A nanobody against NifB, one substitution at a time

The target is the bacterial nitrogenase molybdenum-iron cofactor biosynthesis protein NifB, possibly one domain of it.

Target sequence: MLIAVTSRDGREINQHFGHAERFLIYEVDGGDARLVDERKIERYCTGESDHSQRAHILSSIAGALVGCRALVCAQIGPGPLMELERLGLEAFTADGPIKATLVELAKVL

Starting nanobody, the first template: EVQLVESGGGLVQTGDSLRLSCAASGSLSGFAITAWFRQAPGKQRELVARVAGLDNTRYADFAKVRFTISRDTAKQTVYLQMSSLRPEDTAVYYCAVFDNYKLYWGQGTQVTVSS

Computed backbone of the complex, before any changes:
Amino acid sequence: MLIAVTSRDGREINQHFGHAERFLIYEVDGGDARLVDERKIERYCTGESDHSQRAHILSSIAGALVGCRALVCAQIGPGPLMELERLGLEAFTADGPIKATLVELAKVL
Amino acid sequence: EVQLVESGGGLVQTGDSLRLSCAASGSLSGFAITAWFRQAPGKQRELVARVAGLDNTRYADFAKVRFTISRDTAKQTVYLQMSSLRPEDTAVYYCAVFDNYKLYWGQGTQVTVSS
Repeated sequence: MLIAVTSRDGREINQHFGHAERFLIYEVDGGDARLVDERKIERYCTGESDHSQRAHILSSIAGALVGCRALVCAQIGPGPLMELERLGLEAFTADGPIKATLVELAKVL
Repeated sequence: EVQLVESGGGLVQTGDSLRLSCAASGSLSGFAITAWFRQAPGKQRELVARVAGLDNTRYADFAKVRFTISRDTAKQTVYLQMSSLRPEDTAVYYCAVFDNYKLYWGQGTQVTVSS
């Protein structure tokens, strides 16, 4: 299965959804997790408060998650969380080492 | 440290219902994922159902119609309501919690369905 992660360093889940400029895409299979793709996105939190622009950005971000079972971030606000779920995308919060976290999370997805 | 204790298992007949409970001790975050698994003799442990975050539920295909997962977050308790039980539902049922990058397991409760 494919899981998307927000990370500053490629080692830990440590980045807020709104500050991410890319998703790291991991393939999780048979107790292993390996990086298979990196997808660039427009940052959701830019300091601008135009509601229509944020809805457009979020729809584009959802498009970048095609094929992913889930998104995992260190933090995500309730607004974007609800909107991603309305688009059929599951988002979770966790922290810690990427690979170990994803291997355990995949067991309950 | 989180500890999980399952209860509610037992011996029942085909067509009966059972409600399993899992009580968690210790602190769980508001983002914990809670699940039921089962393991029949000689088989691999398999997911039955899970509930996450904003009440996002998923069920294995065999469970979608006959089983319901629910939770009481104030009591840190998760439930599995099983109905129309069949002999092939005979297994040890395990509670599991994913919280803060760790997966915790209970010791299991036996469910036996006689024909």

Every structure and every outcome here is a prediction model's opinion of the interface, not a laboratory measurement.

The first mutant changes Y to F at position 101, counting straight along the chain. This residue sits in CDR3, the third binding loop, and in the template its ring rests against the target's T101, on a helix. Predicted affinity is lower, so Y101 stays. The model finds no clear placement for the phenylalanine. The substitution removes only a hydroxyl, so perhaps a purely greasy ring is a poor neighbor for the polar T101.

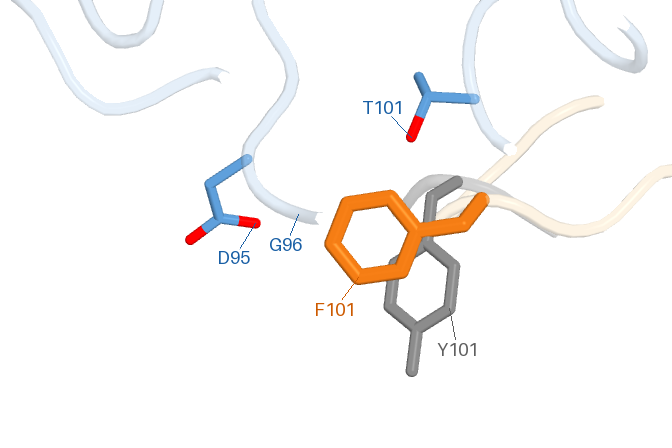
Y to F at position 101, with the old side chain in gray, the new one in orange, and the target's D95, G96 and T101 in blue. These views use one predicted model apiece and draw its polar contacts as dashes; only those that persist from model to model count as bonds in the text.

The second mutant takes R to I at position 50, in CDR2. The arginine forms a salt bridge with the target's E90, and its side chain also hydrogen-bonds to the backbone of the target's V108. The substitution is disfavored by the calculation, and the arginine is kept. Isoleucine gets no reliable position. It carries no charge to answer E90 and cannot make that side-chain hydrogen bond, which likely explains the loss.

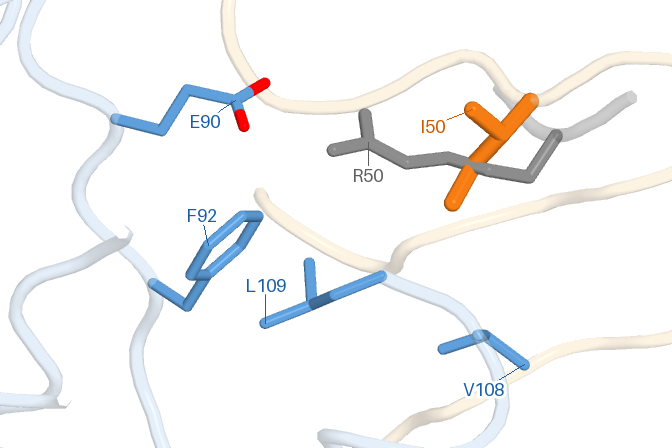
R to I at position 50, shown with the target's E90, F92, V108 and L109.

Now back to CDR3, and L to W at position 103. The leucine lies against the target's E104 and K107, neighbors on the same helix. Predicted binding is weaker with tryptophan, and the template is unchanged. The new side chain has no well-defined pose. Tryptophan is much bulkier than leucine, so a lack of room is a reasonable guess.

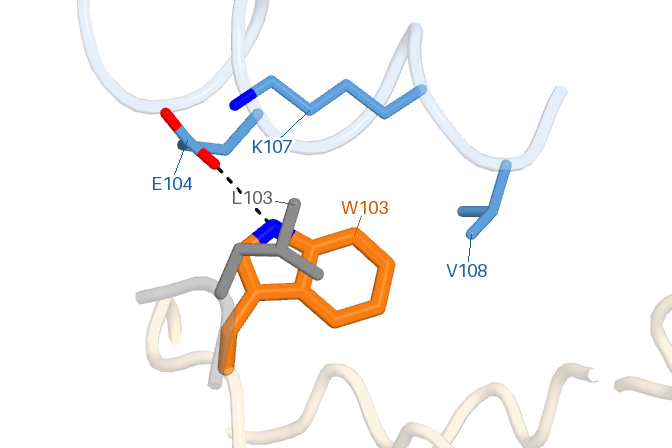
L to W at position 103, shown with the target's E104, K107 and V108.

The next mutant has F to L at position 98, also in CDR3. The phenylalanine packs against the target's E104, L105 and V108. Predicted affinity is about the same, and F98 remains in the template. Leucine still touches E104 and L105 but no longer V108, and R50 loses its hydrogen bond to the V108 backbone. In exchange, L54 reaches the target's P78 and N56 reaches its E85. Leucine is smaller but still hydrophobic, which may be why the balance holds.

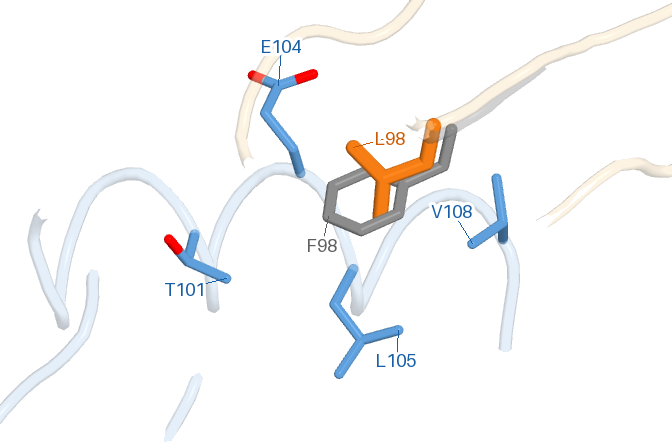
F to L at position 98, shown with the target's T101, E104, L105 and V108.

Here four substitutions arrive together: I to E at position 33, L to T at 54, N to P at 56 and R to N at 58. In the template, I33 packs on the target's F92 and V108, and L54 on its L81. N56 hydrogen-bonds to E90, while R58 pairs with E90 and sits near R69, a like charge. Predicted affinity falls, and none of the four is kept. No new side chain is placed with confidence. A charged glutamate facing F92 and V108 looks unfavorable, but the set cannot say which change matters most.

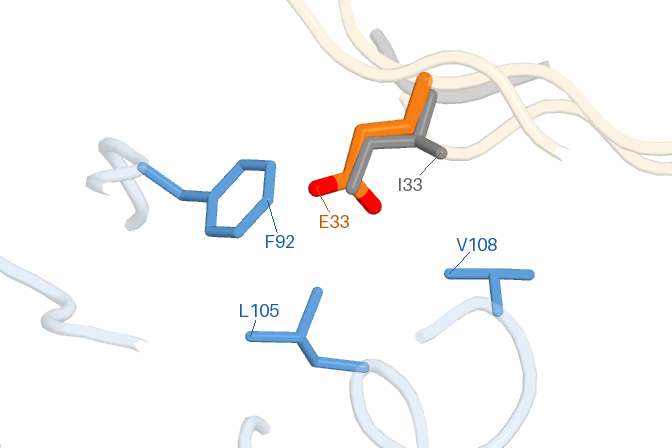
I to E at position 33, laid onto the earlier design's pose, with the target's F92, L105 and V108.

One of those changes is now tested alone: R to N at position 58, in CDR2. Again, the arginine it replaces has a salt bridge to the target's E90 and the target's R69 close by. The calculation disfavors this mutant too, and R58 stays. The asparagine has no dependable pose. It is neutral and shorter, so the attraction to E90 is probably what goes missing.

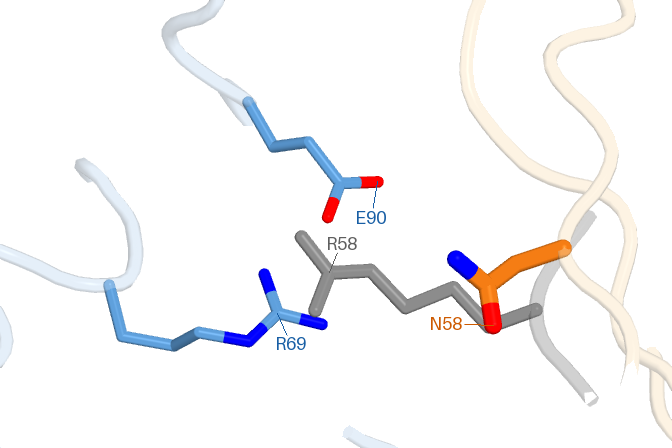
R to N at position 58, shown with the target's R69 and E90.

Another group of four follows: L to N at position 54, N to E at 56, R to Y at 58 and L to N at 103. The old residues touch the target's L81, its E90, the E90 and R69 pair, and E104 with K107, respectively. Predicted binding is weaker, and the template carries on as before. None of the new residues settles clearly. Glutamate at 56 would place a negative charge near the target's E90, a likely source of repulsion, though the other three changes could contribute.

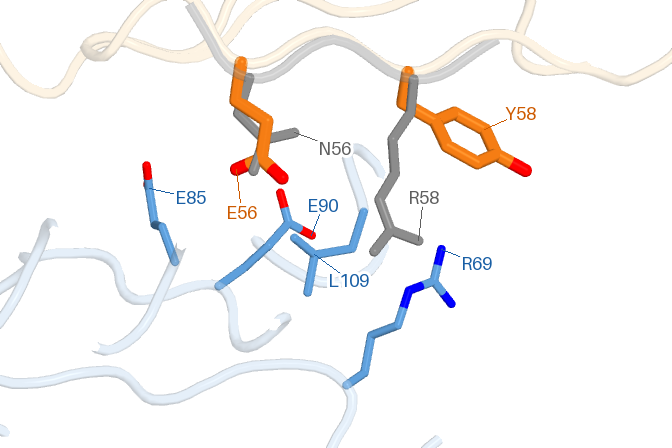
N to E at position 56 and R to Y at position 58, laid onto the earlier design's pose, with the target's R69, E85, E90 and L109.

Position 101 comes up again, this time Y to S. The tyrosine, as before, only packs on the target's T101. Predicted affinity rises by a large margin, and S101 goes into the template. The serine hydrogen-bonds to T101 while still touching it, and F31 now also reaches the target's F92. A small polar side chain seems to suit the polar T101 better than a large ring does.

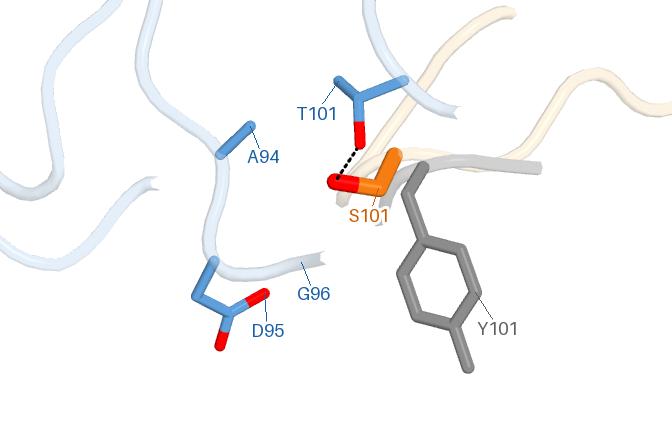
Y to S at position 101, shown with the target's A94, D95, G96 and T101.

With that serine in place, the next mutant changes F to I at position 31, in CDR1. In the new template the phenylalanine packs on the target's I76, L81, F92 and T93. Predicted affinity is far lower, and F31 is retained. Isoleucine keeps only the contact with T93. It is greasy too, but smaller and not aromatic, so it probably covers less of this hydrophobic patch.

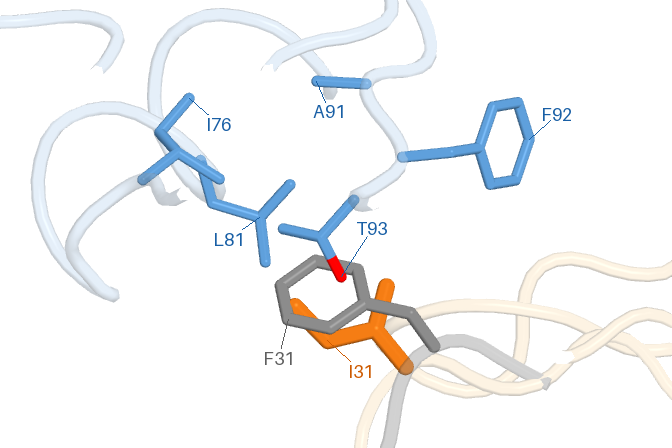
F to I at position 31, shown with the target's I76, L81, A91, F92 and T93.

Four more go in together: I to V at position 33, A to I at 52, R to L at 58 and N to R at 100. I33 packs on the target's F92 and V108, and A52 on F92. R58 now simply sits near R69, and N100 just grazes D95. This mutant is strongly disfavored by the calculation, and the template stands. V33 and I52 still touch F92, but V33 loses V108, as does F98, and F31 loses F92. L58 has no steady partner. Thinner hydrophobic packing is a plausible cause, without pointing to one substitution.

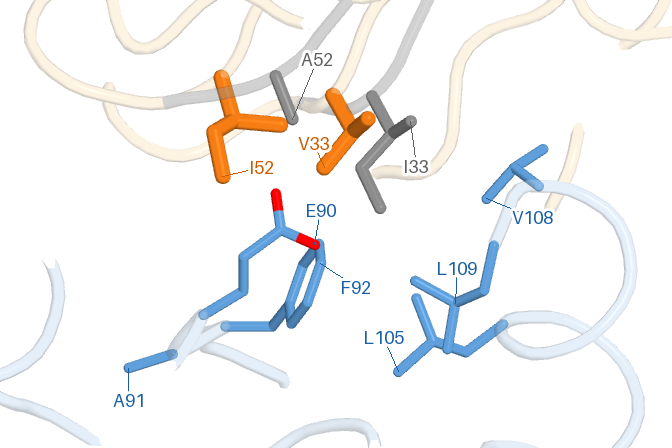
I to V at position 33 and A to I at position 52, shown with the target's E90, A91, F92, L105, V108 and L109.

The next set is I to S at position 33, R to F at 50, N to Y at 56 and S to N at 101. It replaces the packing on the target's F92 and V108, the salt bridge to E90, a contact with E90 and the hydrogen bond to T101. Predicted binding is much weaker, and nothing is carried forward. All four new side chains lack a trustworthy pose. Losing the positive charge opposite E90 probably hurts, but its share can't be separated out.

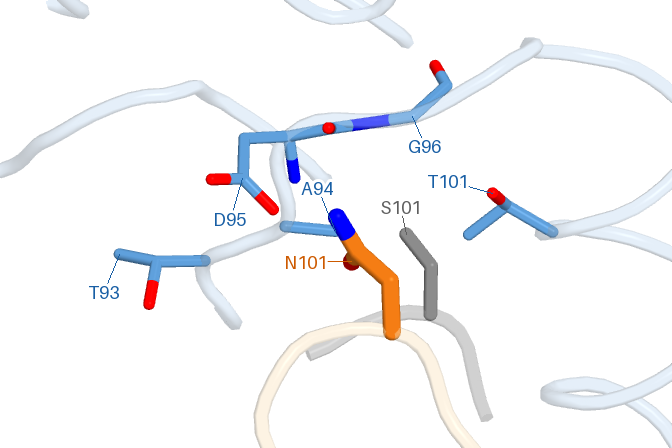
S to N at position 101, laid onto the earlier design's pose, with the target's T93, A94, D95, G96 and T101.

This mutant combines I to V at position 33, N to R at 56, F to Y at 98 and N to K at 100. The old residues pack on the target's F92 and V108, on E90, and on E104, L105 and V108, with N100 only brushing D95. Predicted affinity drops a long way, and the template is kept. Yet R56 gains salt bridges to the target's E85 and E90, and Y98 a hydrogen bond to the T101 backbone. Meanwhile F31 and A52 lose F92, and L103 loses E104. The new polar contacts may not repay that lost packing, but the contacts alone don't settle it.

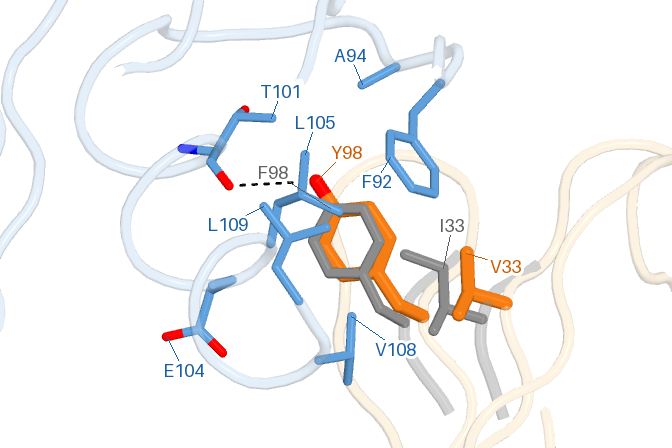
F to Y at position 98 and I to V at position 33, shown with the target's F92, A94, T101, E104, L105, V108 and L109.

Next come F to E at position 31, I to V at 33, R to D at 50 and L to W at 103. They replace the CDR1 packing around the target's F92, the salt bridge to E90, and the leucine on E104 and K107. Predicted affinity is again far lower, and the template does not move. No replacement is modelled with confidence. Aspartate at 50 would set a negative charge against the negative E90, one likely problem among several.

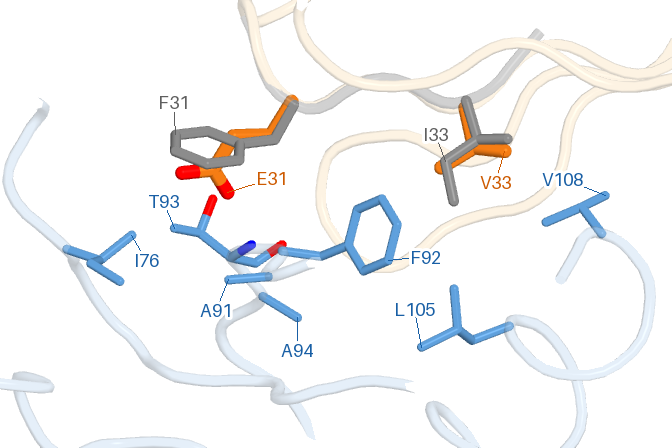
F to E at position 31 and I to V at position 33, laid onto the earlier design's pose, with the target's I76, A91, F92, T93, A94, L105 and V108.

Now a single change, N to R at position 100 in CDR3, where the asparagine makes only marginal contact with the target's D95. Predicted affinity is essentially unchanged, and N100 stays for now. Arginine's contact with D95 is just as slight, although S101 gains a hydrogen bond to the backbone of the target's G96. Opposite charges should attract, but with so little contact there may be little to gain.

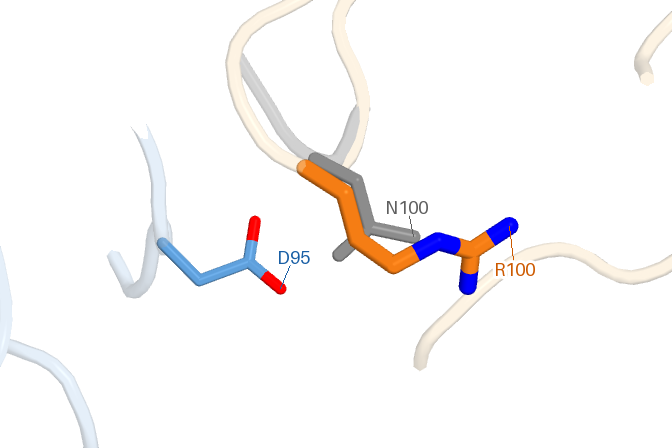
N to R at position 100, shown with the target's D95.

Another quartet: F to E at position 31, A to W at 52, L to P at 54 and L to F at 103. F31 and A52 both pack on the target's F92, L54 hardly meets M82 and E85, and L103 lies on E104 and K107. The calculation disfavors the mutant heavily, and all four old residues remain. None of the new ones finds a clear position. Tryptophan is far larger than the alanine it replaces, so crowding near F92 is possible, as is the cost of a charge at 31.

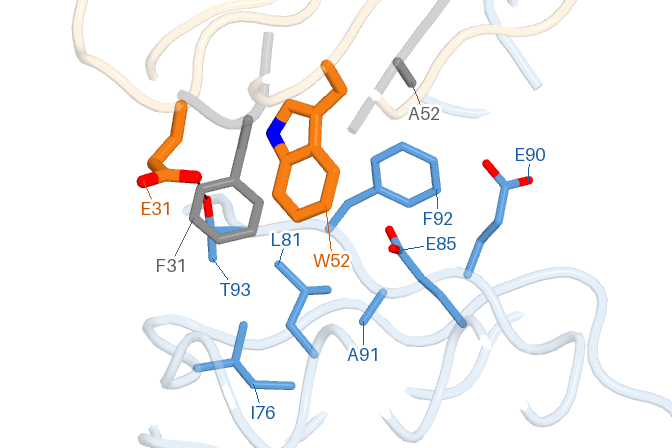
F to E at position 31 and A to W at position 52, shown with the target's I76, L81, E85, E90, A91, F92 and T93.

The following mutant has I to P at position 33, R to K at 50, S to G at 101 and L to Q at 103. The template residues pack on the target's F92 and V108, bridge to E90, hydrogen-bond to T101, and rest on E104 and K107. Predicted binding is much weaker, and the template holds. No new side chain has a firm placement. Lysine keeps the positive charge, but glycine has no side chain to bond with T101, which may be part of the loss.

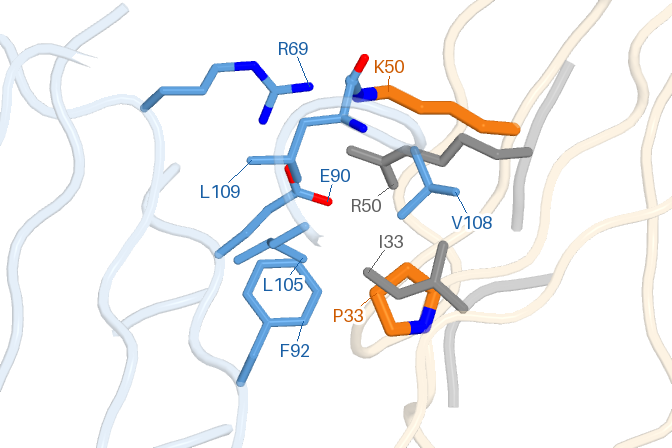
R to K at position 50 and I to P at position 33, shown with the target's R69, E90, F92, L105, V108 and L109.

Then T to M at position 34, N to R at 56, R to K at 58 and N to R at 100. T34 has no steady contact with the target, N56 packs on E90, R58 sits near R69, and N100 grazes D95. Predicted affinity is higher, and all four enter the template. R56 forms a salt bridge with the target's E90, hydrogen-bonds to the A91 backbone and packs on L81 and E85. K58 packs on L109 and hydrogen-bonds to its backbone, while R100 and D95 join backbone to backbone. M34 still touches nothing steadily, and F31 keeps only T93. Positive charge beside E85 and E90 likely helps, but the four gains can't be divided.

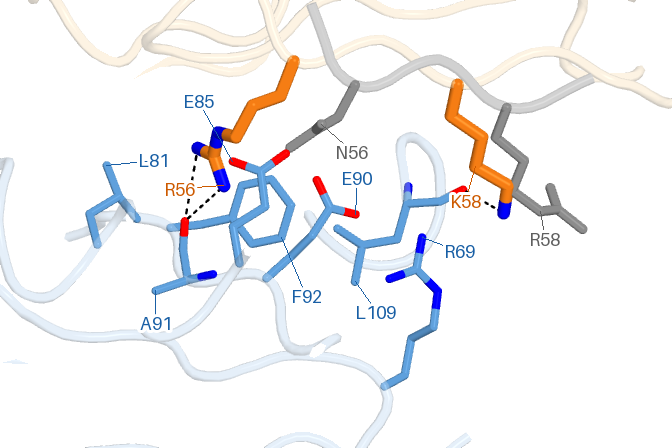
N to R at position 56 and R to K at position 58, shown with the target's R69, L81, E85, E90, A91, F92 and L109.

That mutant is the best design overall, with predicted affinity far higher than the starting nanobody's. It carries M34, R56, K58, R100 and S101.

Final sequence: EVQLVESGGGLVQTGDSLRLSCAASGSLSGFAIMAWFRQAPGKQRELVARVAGLDRTKYADFAKVRFTISRDTAKQTVYLQMSSLRPEDTAVYYCAVFDRSKLYWGQGTQVTVSS

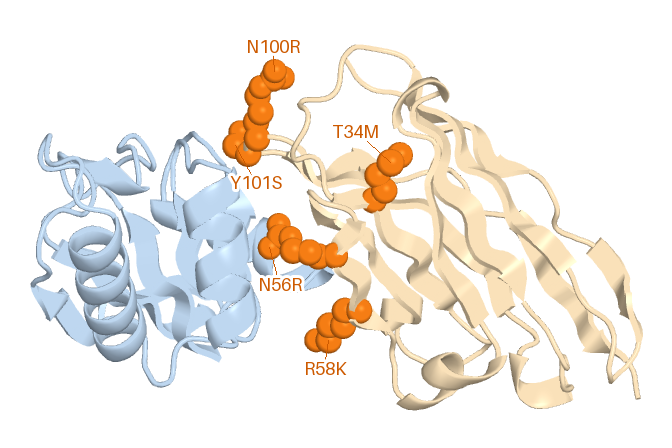
The whole final complex, with the target in pale blue, the binder in pale orange, and the side chains that differ from the start as orange spheres.

So what does this target want from a binder? The predictions favor a hydrophobic center flanked by positive charge. At position 31 they favor phenylalanine: isoleucine alone costs a great deal, and glutamate appears only in losing groups. Isoleucine at 33 and alanine at 52 face the target's F92 and are best left alone, though their replacements were only ever tried in company. Position 98 needs a hydrophobic side chain, and leucine does about as well as phenylalanine. Position 103 favors leucine, with tryptophan disfavored even by itself.

Around the target's E90, the predictions favor arginine at 50 and a positive residue at 58, where asparagine alone is worse and lysine belongs to the best design. Arginine at 56 suits the acidic E85 and E90, but it appears in one losing group as well as the winning one, so its surroundings matter. At 101, a small serine beside the target's T101 is the clearest single gain. Arginine at 100 is neutral alone, and methionine at 34 has no contact to explain any benefit. What to avoid is negative charge near E90, and probably bulk or polarity forced into the packed center.